A helical minibinder against a calmodulin-like protein from Branchiostoma

The binder covered a largely helical surface in the C-terminal half of a calmodulin-like protein from Branchiostoma, where methionines and phenylalanines lay among acidic side chains. The second of the binder's three helices supplied most of the contacts. All structures and binding effects described here were computed, and none should be taken as an experimental finding.

Target sequence: MAGQLTDAQIAKMREQFVTFSQDGSGKVTADQMIQVYGALGIALSEEQKQEIRKAVLAVDPSGGPISADDYLARMQMTDSAMAAFKMFDKDNSGYIDKNEIIQGMAQLGMQVTEEEAEEMLQEADTDGDGRINYEEFAKTFQ

Starting binder sequence: SEVEELVEKIVEEIKKYVEKKMKELSDEELEALMIFLFMAKMWGKSKRLSPEARKALVERVKKEFEEFVKNR

This is the structural model for those sequences.
Amino acid sequence: MAGQLTDAQIAKMREQFVTFSQDGSGKVTADQMIQVYGALGIALSEEQKQEIRKAVLAVDPSGGPISADDYLARMQMTDSAMAAFKMFDKDNSGYIDKNEIIQGMAQLGMQVTEEEAEEMLQEADTDGDGRINYEEFAKTFQ
Amino acid sequence: SEVEELVEKIVEEIKKYVEKKMKELSDEELEALMIFLFMAKMWGKSKRLSPEARKALVERVKKEFEEFVKNR
């Protein structure tokens, strides 16, 4: 979602935080954030609106309001999580398997046994296919 | 539980570090920190590992994070 915004759209978003904050604080609620995207000309699906609400709650469990910097930092964490997923998913299958966990950890200088990698998969793998897709991986950051 | 509390503490410490240092961290550094978060949560939640094994793995993640911070 936010990883698809251009630098120009991000600059405009920062301006709109001031506009929609109403008191000049530069902090917005999740509902106001949806209005900010509308001001950027971006139509949001219900799924995208829910993603925004989750991002706001991740910053402030009371539901806001939050600053543009806090929102953008959370969105960059989401983008970095996708990049981390892609580091593991070397064959671009859309899934991470046991061998990819071992290989990815080795790149970080951490040797992980097959049993240890299996334990990571067992906990994250909600559909029981022996692999982790991005949705399952991303739940760790919510 | 002791393991659950340890996981929560480590995850919070990593999240706060990322939020504080976001503009100073490279893409590769951010990726590593996301991987530390994933490791801590998945190993900490394991139903099949003993509490001692879970704690040891989560402590390993904590040490890797501390080394990451120290070596920046």

Each design added mutations to the parent, meaning the best design so far, and was compared with it. The mutations came in pairs, so their separate effects could only be inferred. Mutated residues always belonged to the binder, and the partners they touched to the target.

The first design combined p.Leu30Arg in helix 2 with p.Ala53Arg in helix 3. Leu30 had only grazed the target's Ser80, and Ala53 had no lasting partner. When these mutations were introduced, predicted binding improved, and the design became the parent. Arg30 lay against Gln76 and hydrogen-bonded to Ser80, while Arg53 formed a salt bridge with Glu116. Long, positive side chains probably suited the polar, acidic rim of the site.

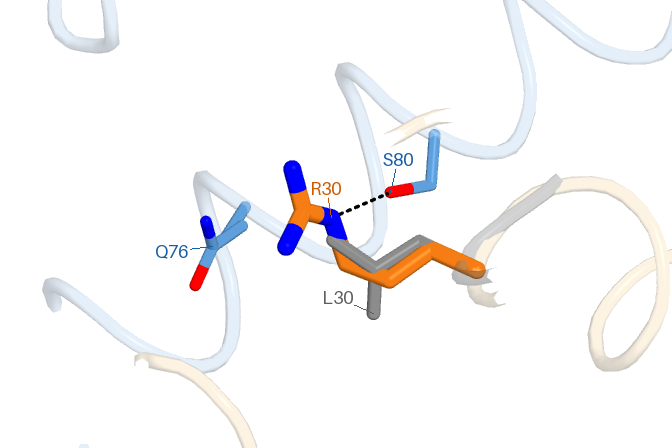
The p.Leu30Arg mutation beside Gln76 and Ser80, with the old side chain in gray, the new one in orange and target residues in blue. In every panel, a dashed line is a polar contact in that particular model; the text goes by what most predictions agree on, which may be fewer bonds.

Next came p.Asp27Lys and p.Glu31Gly, both in helix 2. Asp27 had made no consistent contact, and Glu31 had rested on the target's Ala83 and Ala84. The pair helped binding in the model and was carried forward. Lys27 reached Ala83, Gly31 just brushed the surface, and the binder's Arg30 gained a salt bridge to Asp79. Removing negative charge near an acidic target may have helped, as may clearing space at position 31.

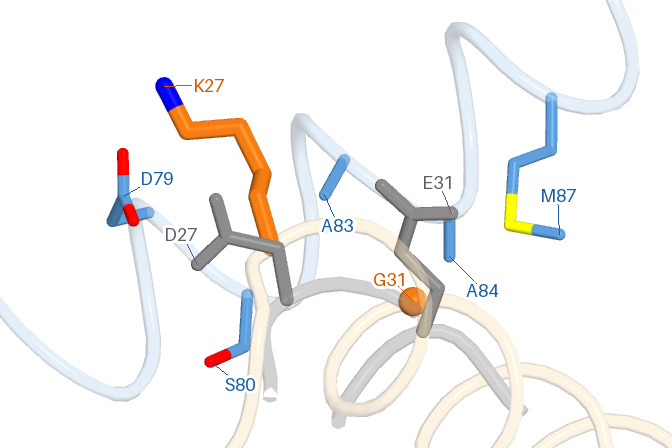
The p.Glu31Gly and p.Asp27Lys mutations with target residues Asp79, Ser80, Ala83, Ala84 and Met87.

Further along helix 2, p.Leu37Ile was paired with p.Phe38Leu. Leu37 had touched the target's Phe141, and Phe38 had sat among Met120, Ala124, Phe137 and Thr140. Predicted binding was judged far worse than the parent's. Ile37 kept its partner, but Leu38 no longer reached Ala124, suggesting that leucine filled this hydrophobic pocket less well than an aromatic ring.

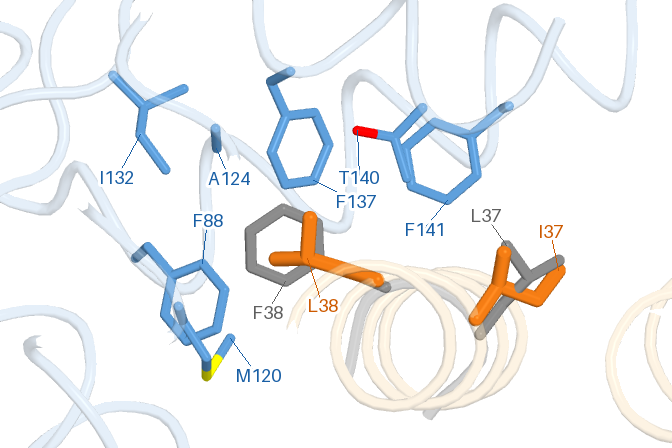
The p.Phe38Leu and p.Leu37Ile mutations amid target residues including Met120, Ala124, Phe137 and Phe141.

The mutations p.Lys27Asp and p.Arg53Gly replaced a lysine that touched the target's Ala83 and an arginine that paired with Glu116. The computed verdict was that they destabilized binding. Asp27 hardly met Ala83, Gly53 had no stable contact, and Arg30 lost its bridge to Asp79. The shift toward negative charge was a plausible cause, although glycine could also have loosened helix 3.

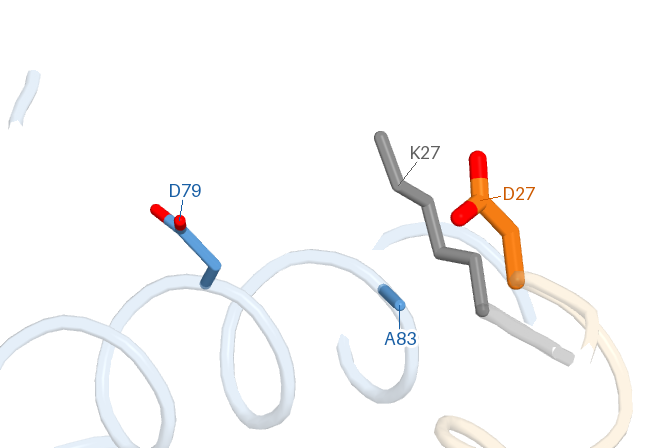
The p.Lys27Asp mutation near the target's Asp79 and Ala83.

Another design joined p.Lys23Met in helix 1 to p.Met34Ala in helix 2. Lys23 had skimmed the target's Asp7, and Met34 had lain against Met77, Ser80 and Phe141. The prediction amounted to a setback. Met23 settled against Asp7, while Ala34 kept Ser80 and Phe141 but fell short of Met77. Alanine may have left too much space unfilled.

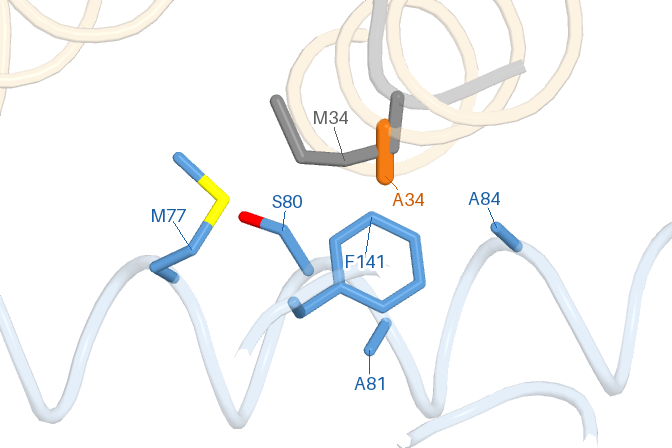
The p.Met34Ala mutation with target residues including Met77, Ser80 and Phe141.

The mutation p.Gly31Leu came with p.Ser46Lys, in the loop after helix 2. Gly31 had lightly touched the target's Ser80, Ala83, Ala84 and Met87, and Ser46 had hydrogen-bonded to Glu119. With both introduced, modelled binding weakened. Lys46 traded that bond for others to the backbone of Met120 and Gln122. Leu31 pressed against Ala83 and Ala84, while the links from Lys27 to Ala83 and from Arg30 to Asp79 disappeared. Bulk at position 31 may have nudged this end of the helix away.

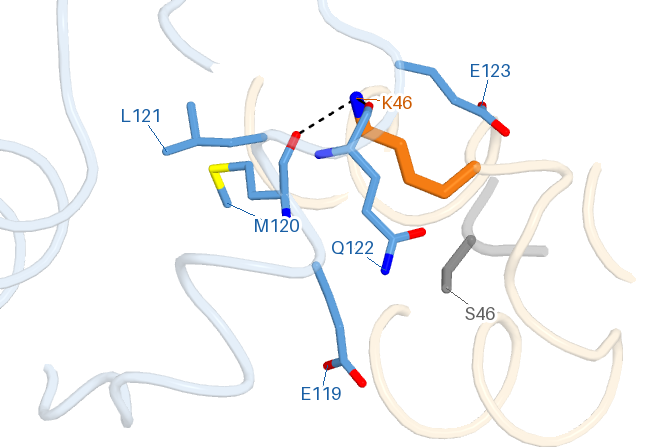
The p.Ser46Lys mutation near target residues Glu119 to Glu123.

Two methionines were exchanged in p.Met22Arg and p.Met42Lys. Met22, in helix 1, had touched the target's Gln76, and Met42, in helix 2, had touched Met120, Glu123 and Ala124. The pair made little difference to predicted binding, and the parent stayed. Both replacements kept those partners. Lys42 added a hydrogen bond to Thr140, while the binder's Arg48 lost one to Gln122. The long carbon stems of arginine and lysine could apparently stand in for methionine here.

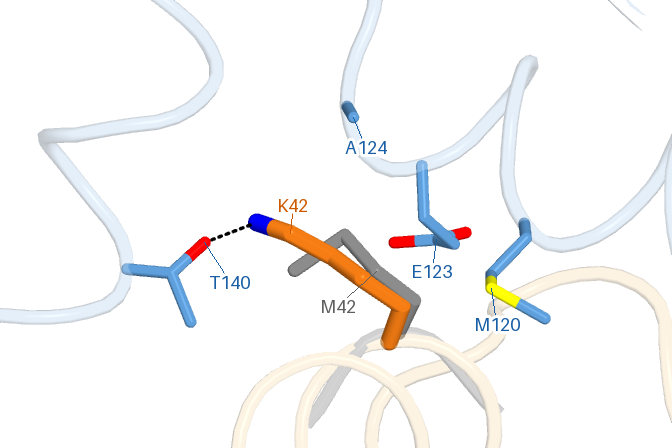
The p.Met42Lys mutation with the target's Met120, Glu123, Ala124 and Thr140.

In helix 2, p.Arg30Leu was combined with p.Met39Arg. Arg30 had bonded to the target's Asp79 and Ser80, and Met39 had nestled among Met105, Met110 and Met120. The variant's computed binding was judged worse. Leu30 made only glancing contact with Gln76 and Ser80. Arg39 kept the methionine neighbours but put a charge in greasy surroundings. Either the lost polar bonds or that poorly accommodated charge could have explained the result.

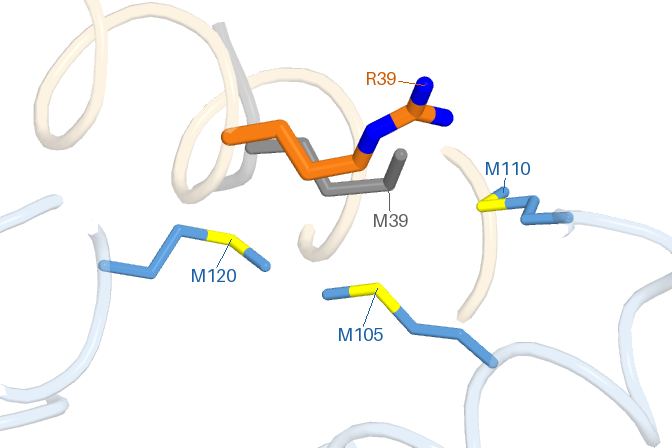
The p.Met39Arg mutation among the target's Met105, Met110 and Met120.

The next design carried p.Lys15Arg and p.Arg30Glu. Lys15, in helix 1, had leaned on the target's Met77, while Arg30 had engaged Asp79 and Ser80. The model's verdict was that binding was destabilized. Arg15 scarcely reached Met77 and Phe141. Glu30 retained the hydrogen bond to Ser80, but the salt bridge was gone, and its charge probably repelled Asp79.

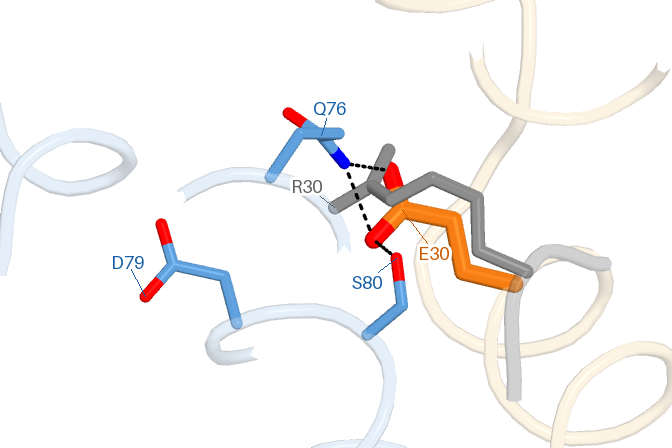
The p.Arg30Glu mutation beside the target's Gln76, Asp79 and Ser80.

Aromatic rings entered with p.Met22Phe and p.Met34Phe. Met22 had contacted the target's Gln76, and Met34 had contacted Met77, Ser80 and Phe141. The result was a predicted setback. Phe22 additionally reached Gly3 and Asp79, and Phe34 reached Ala81, Ala84 and Phe137. The contacts did not explain the decline, a reminder that touching more of the target need not mean fitting it better.

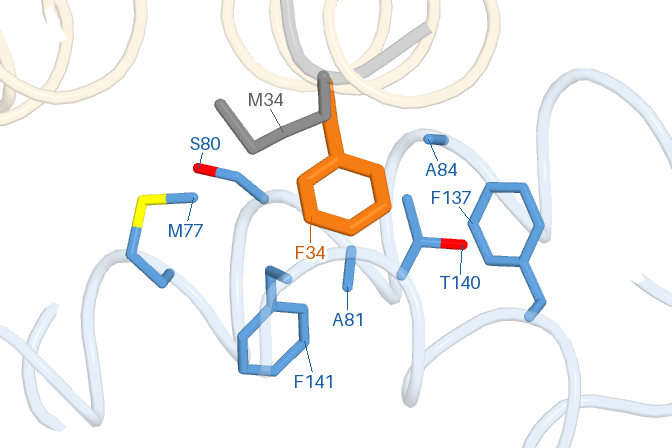
The p.Met34Phe mutation amid target residues including Met77, Ala81, Ala84, Phe137 and Phe141.

The mutation p.Met34Tyr was paired with p.Met39Ala. Met34 had faced the target's Met77, Ser80 and Phe141, and Met39 had faced Met105, Met110 and Met120. When they were introduced, predicted binding improved, and this design became the parent. Tyr34 touched Ser80 and Phe141, while Ala39 only brushed Met105 and Met120. Elsewhere in the binder, Phe36 gained contact with Leu108, Phe38 with Phe141 and Met42 with Thr140. A smaller residue at 39 may have let helix 2 seat differently, or tyrosine's hydroxyl may have suited the partly polar setting of 34.

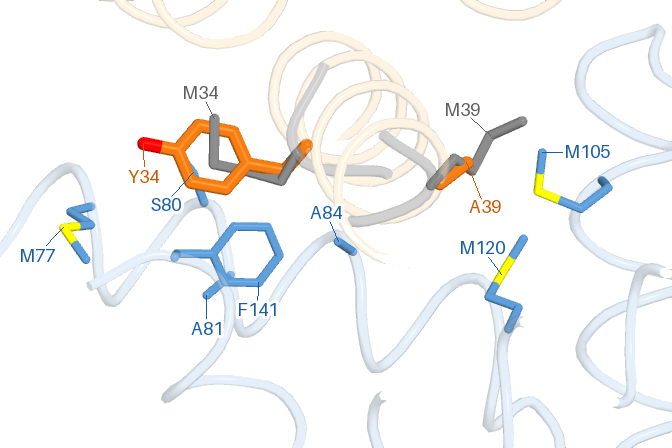
The p.Met34Tyr and p.Met39Ala mutations with target residues including Ser80, Met105, Met120 and Phe141.

Then came p.Gly31Val and, in helix 3, p.Glu64Ala. Gly31 had sat lightly over the target's Ser80, Ala83, Ala84 and Met87, and Glu64 had touched Met110. The pair hurt modelled binding. Ala64 kept its partner, and Val31 met Ala83, Ala84 and Met87. However, Arg30 lost Asp79 and Phe38 lost Phe141, again suggesting that a side chain at 31 disturbed the seating of the helix.

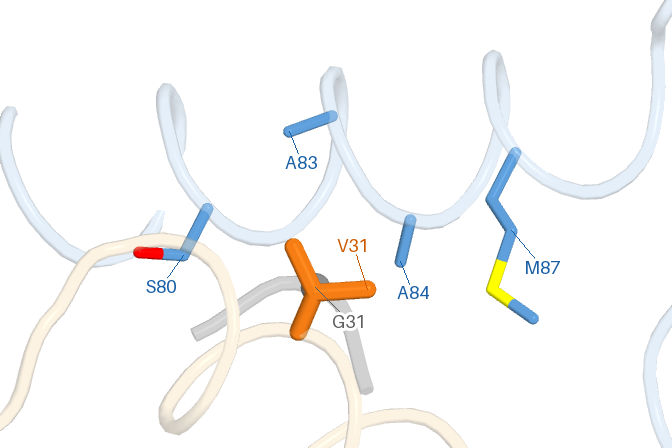
The p.Gly31Val mutation facing the target's Ser80, Ala83, Ala84 and Met87.

Two aromatic residues of helix 2 were replaced in p.Phe38Met and p.Trp43Lys. Phe38 had occupied the target's pocket of Met120, Ala124, Phe137, Thr140 and Phe141. Trp43 had covered Met110, Val112, Glu116 and Met120 and hydrogen-bonded to the Glu116 backbone. Predicted binding was judged far worse. The model could not place this binder reliably, so its new contacts were unknown. Losing both rings probably removed much of the hydrophobic anchoring.

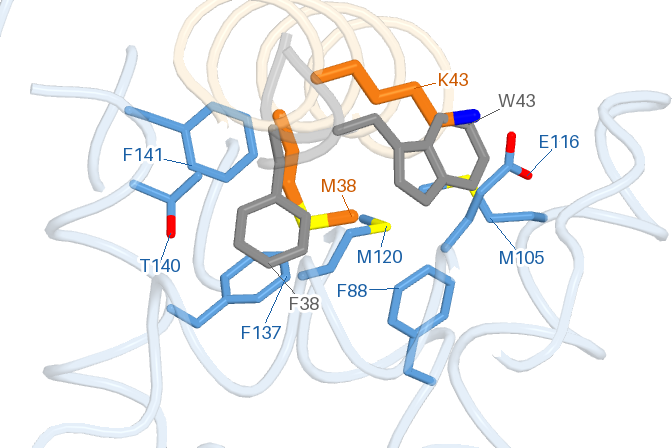
The p.Phe38Met and p.Trp43Lys mutations with target residues including Glu116, Met120, Phe137 and Phe141.

A further design combined p.Ile35Arg with p.Arg53Gln. Ile35, in helix 2, had lain among the target's Ala84, Met87, Phe88, Met105 and Leu108, and Arg53 had paired with Glu116. The computed verdict was roughly neutral, and the parent was retained. Arg35 kept those neighbours except Met105 and hydrogen-bonded to Gln107 and the Gly104 backbone, while Gln53 found no lasting partner. Arginine's stem seemed able to cover the hydrophobic patch while its tip reached polar groups, perhaps offsetting the lost salt bridge.

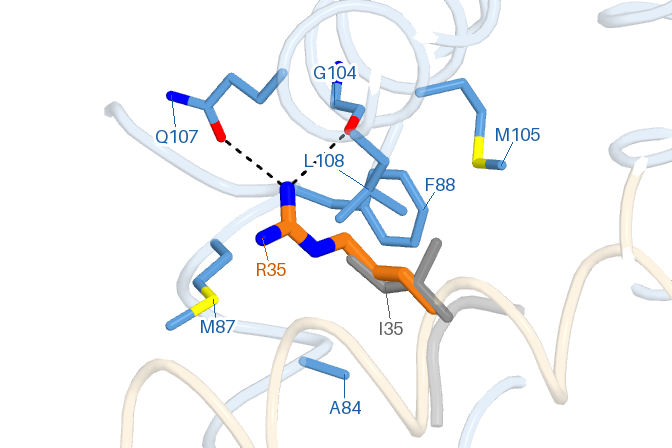
The p.Ile35Arg mutation amid target residues including Met87, Phe88, Gly104, Gln107 and Leu108.

The mutation p.Gly31Leu returned alongside p.Trp43Phe. Gly31 had skimmed the target around Ala83 and Ala84, while Trp43 had spanned Met110, Val112, Glu116 and Met120. The prediction was a large setback. Phe43 lost Met110, Val112 and the backbone hydrogen bond, which requires tryptophan's ring NH. Leu31 met Ala83, Ala84 and Met87, and the bridge from Arg30 to Asp79 broke again. Both mutations probably contributed.

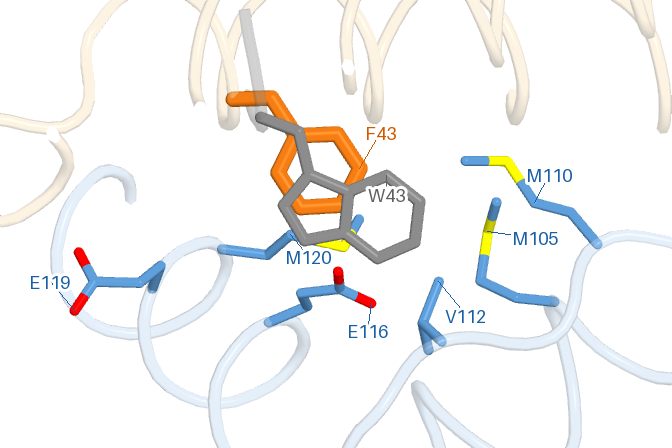
The p.Trp43Phe mutation with target residues including Met110, Val112, Glu116 and Met120.

The mutations p.Gly31Pro and p.Phe38Val altered the glycine over the target's Ala83 and Ala84 and the ring lodged between Met120, Ala124 and Phe137. When they were introduced, predicted binding weakened sharply. Val38 held only Phe137 and Thr140, probably leaving the pocket underfilled. Pro31 touched Ala83 and Ala84 but may have distorted the helix, and Lys27 and Arg30 lost their links to Ala83 and Asp79.

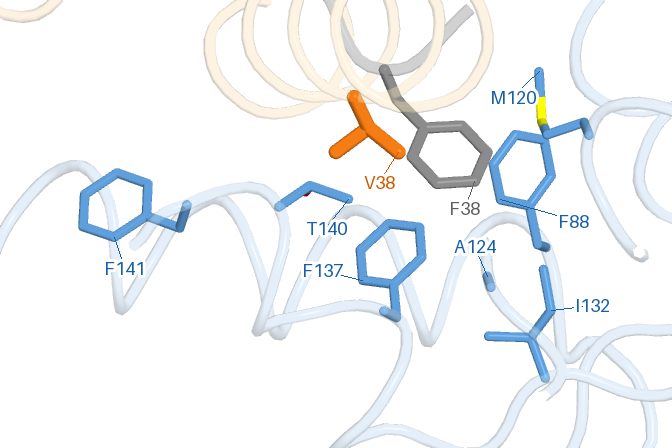
The p.Phe38Val mutation amid target residues including Met120, Ala124, Phe137, Thr140 and Phe141.

The best design overall carried p.Asp27Lys, p.Leu30Arg, p.Glu31Gly, p.Met34Tyr, p.Met39Ala and p.Ala53Arg. Its predicted binding was far better than that of the starting design, and its interface was modelled with confidence.

Final binder sequence: SEVEELVEKIVEEIKKYVEKKMKELSKEERGALYIFLFAAKMWGKSKRLSPERRKALVERVKKEFEEFVKNR

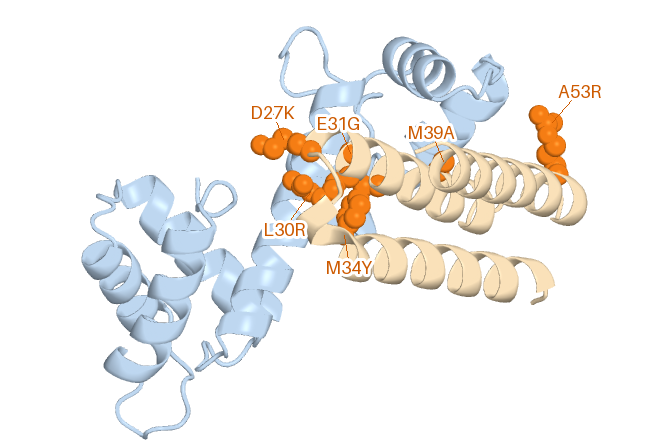
The whole final complex, with the target in pale blue, the binder in pale orange and side chains that differ from the start as orange spheres.

For this target, the predictions favored a helix anchored by large aromatic side chains: the binder's Phe38 in the pocket around the target's Met120 and Phe137, and Trp43 across Met110 and Val112, bonded to the Glu116 backbone. Every design that replaced either was predicted to be far worse, though always with a second mutation present. The binder's Ile35 and Met42 extended the hydrophobic contact, and long basic residues appeared tolerable there. Tyr34 and Ala39 were favored as a pair, whereas designs with alanine or phenylalanine at 34, or arginine at 39, fared worse.

Around that core, the predictions favored positive binder residues facing the acidic target, with Lys27 and Arg30 near Asp79, Arg48 at Glu119, and Arg53 and Arg60 at Glu116. They also favored glycine at binder position 31, since every design with leucine, valine or proline there lost the salt bridge to Asp79. The changes to avoid, by these predictions, were acidic residues at 27 and 30, added bulk at 31, and smaller side chains at 38 and 43.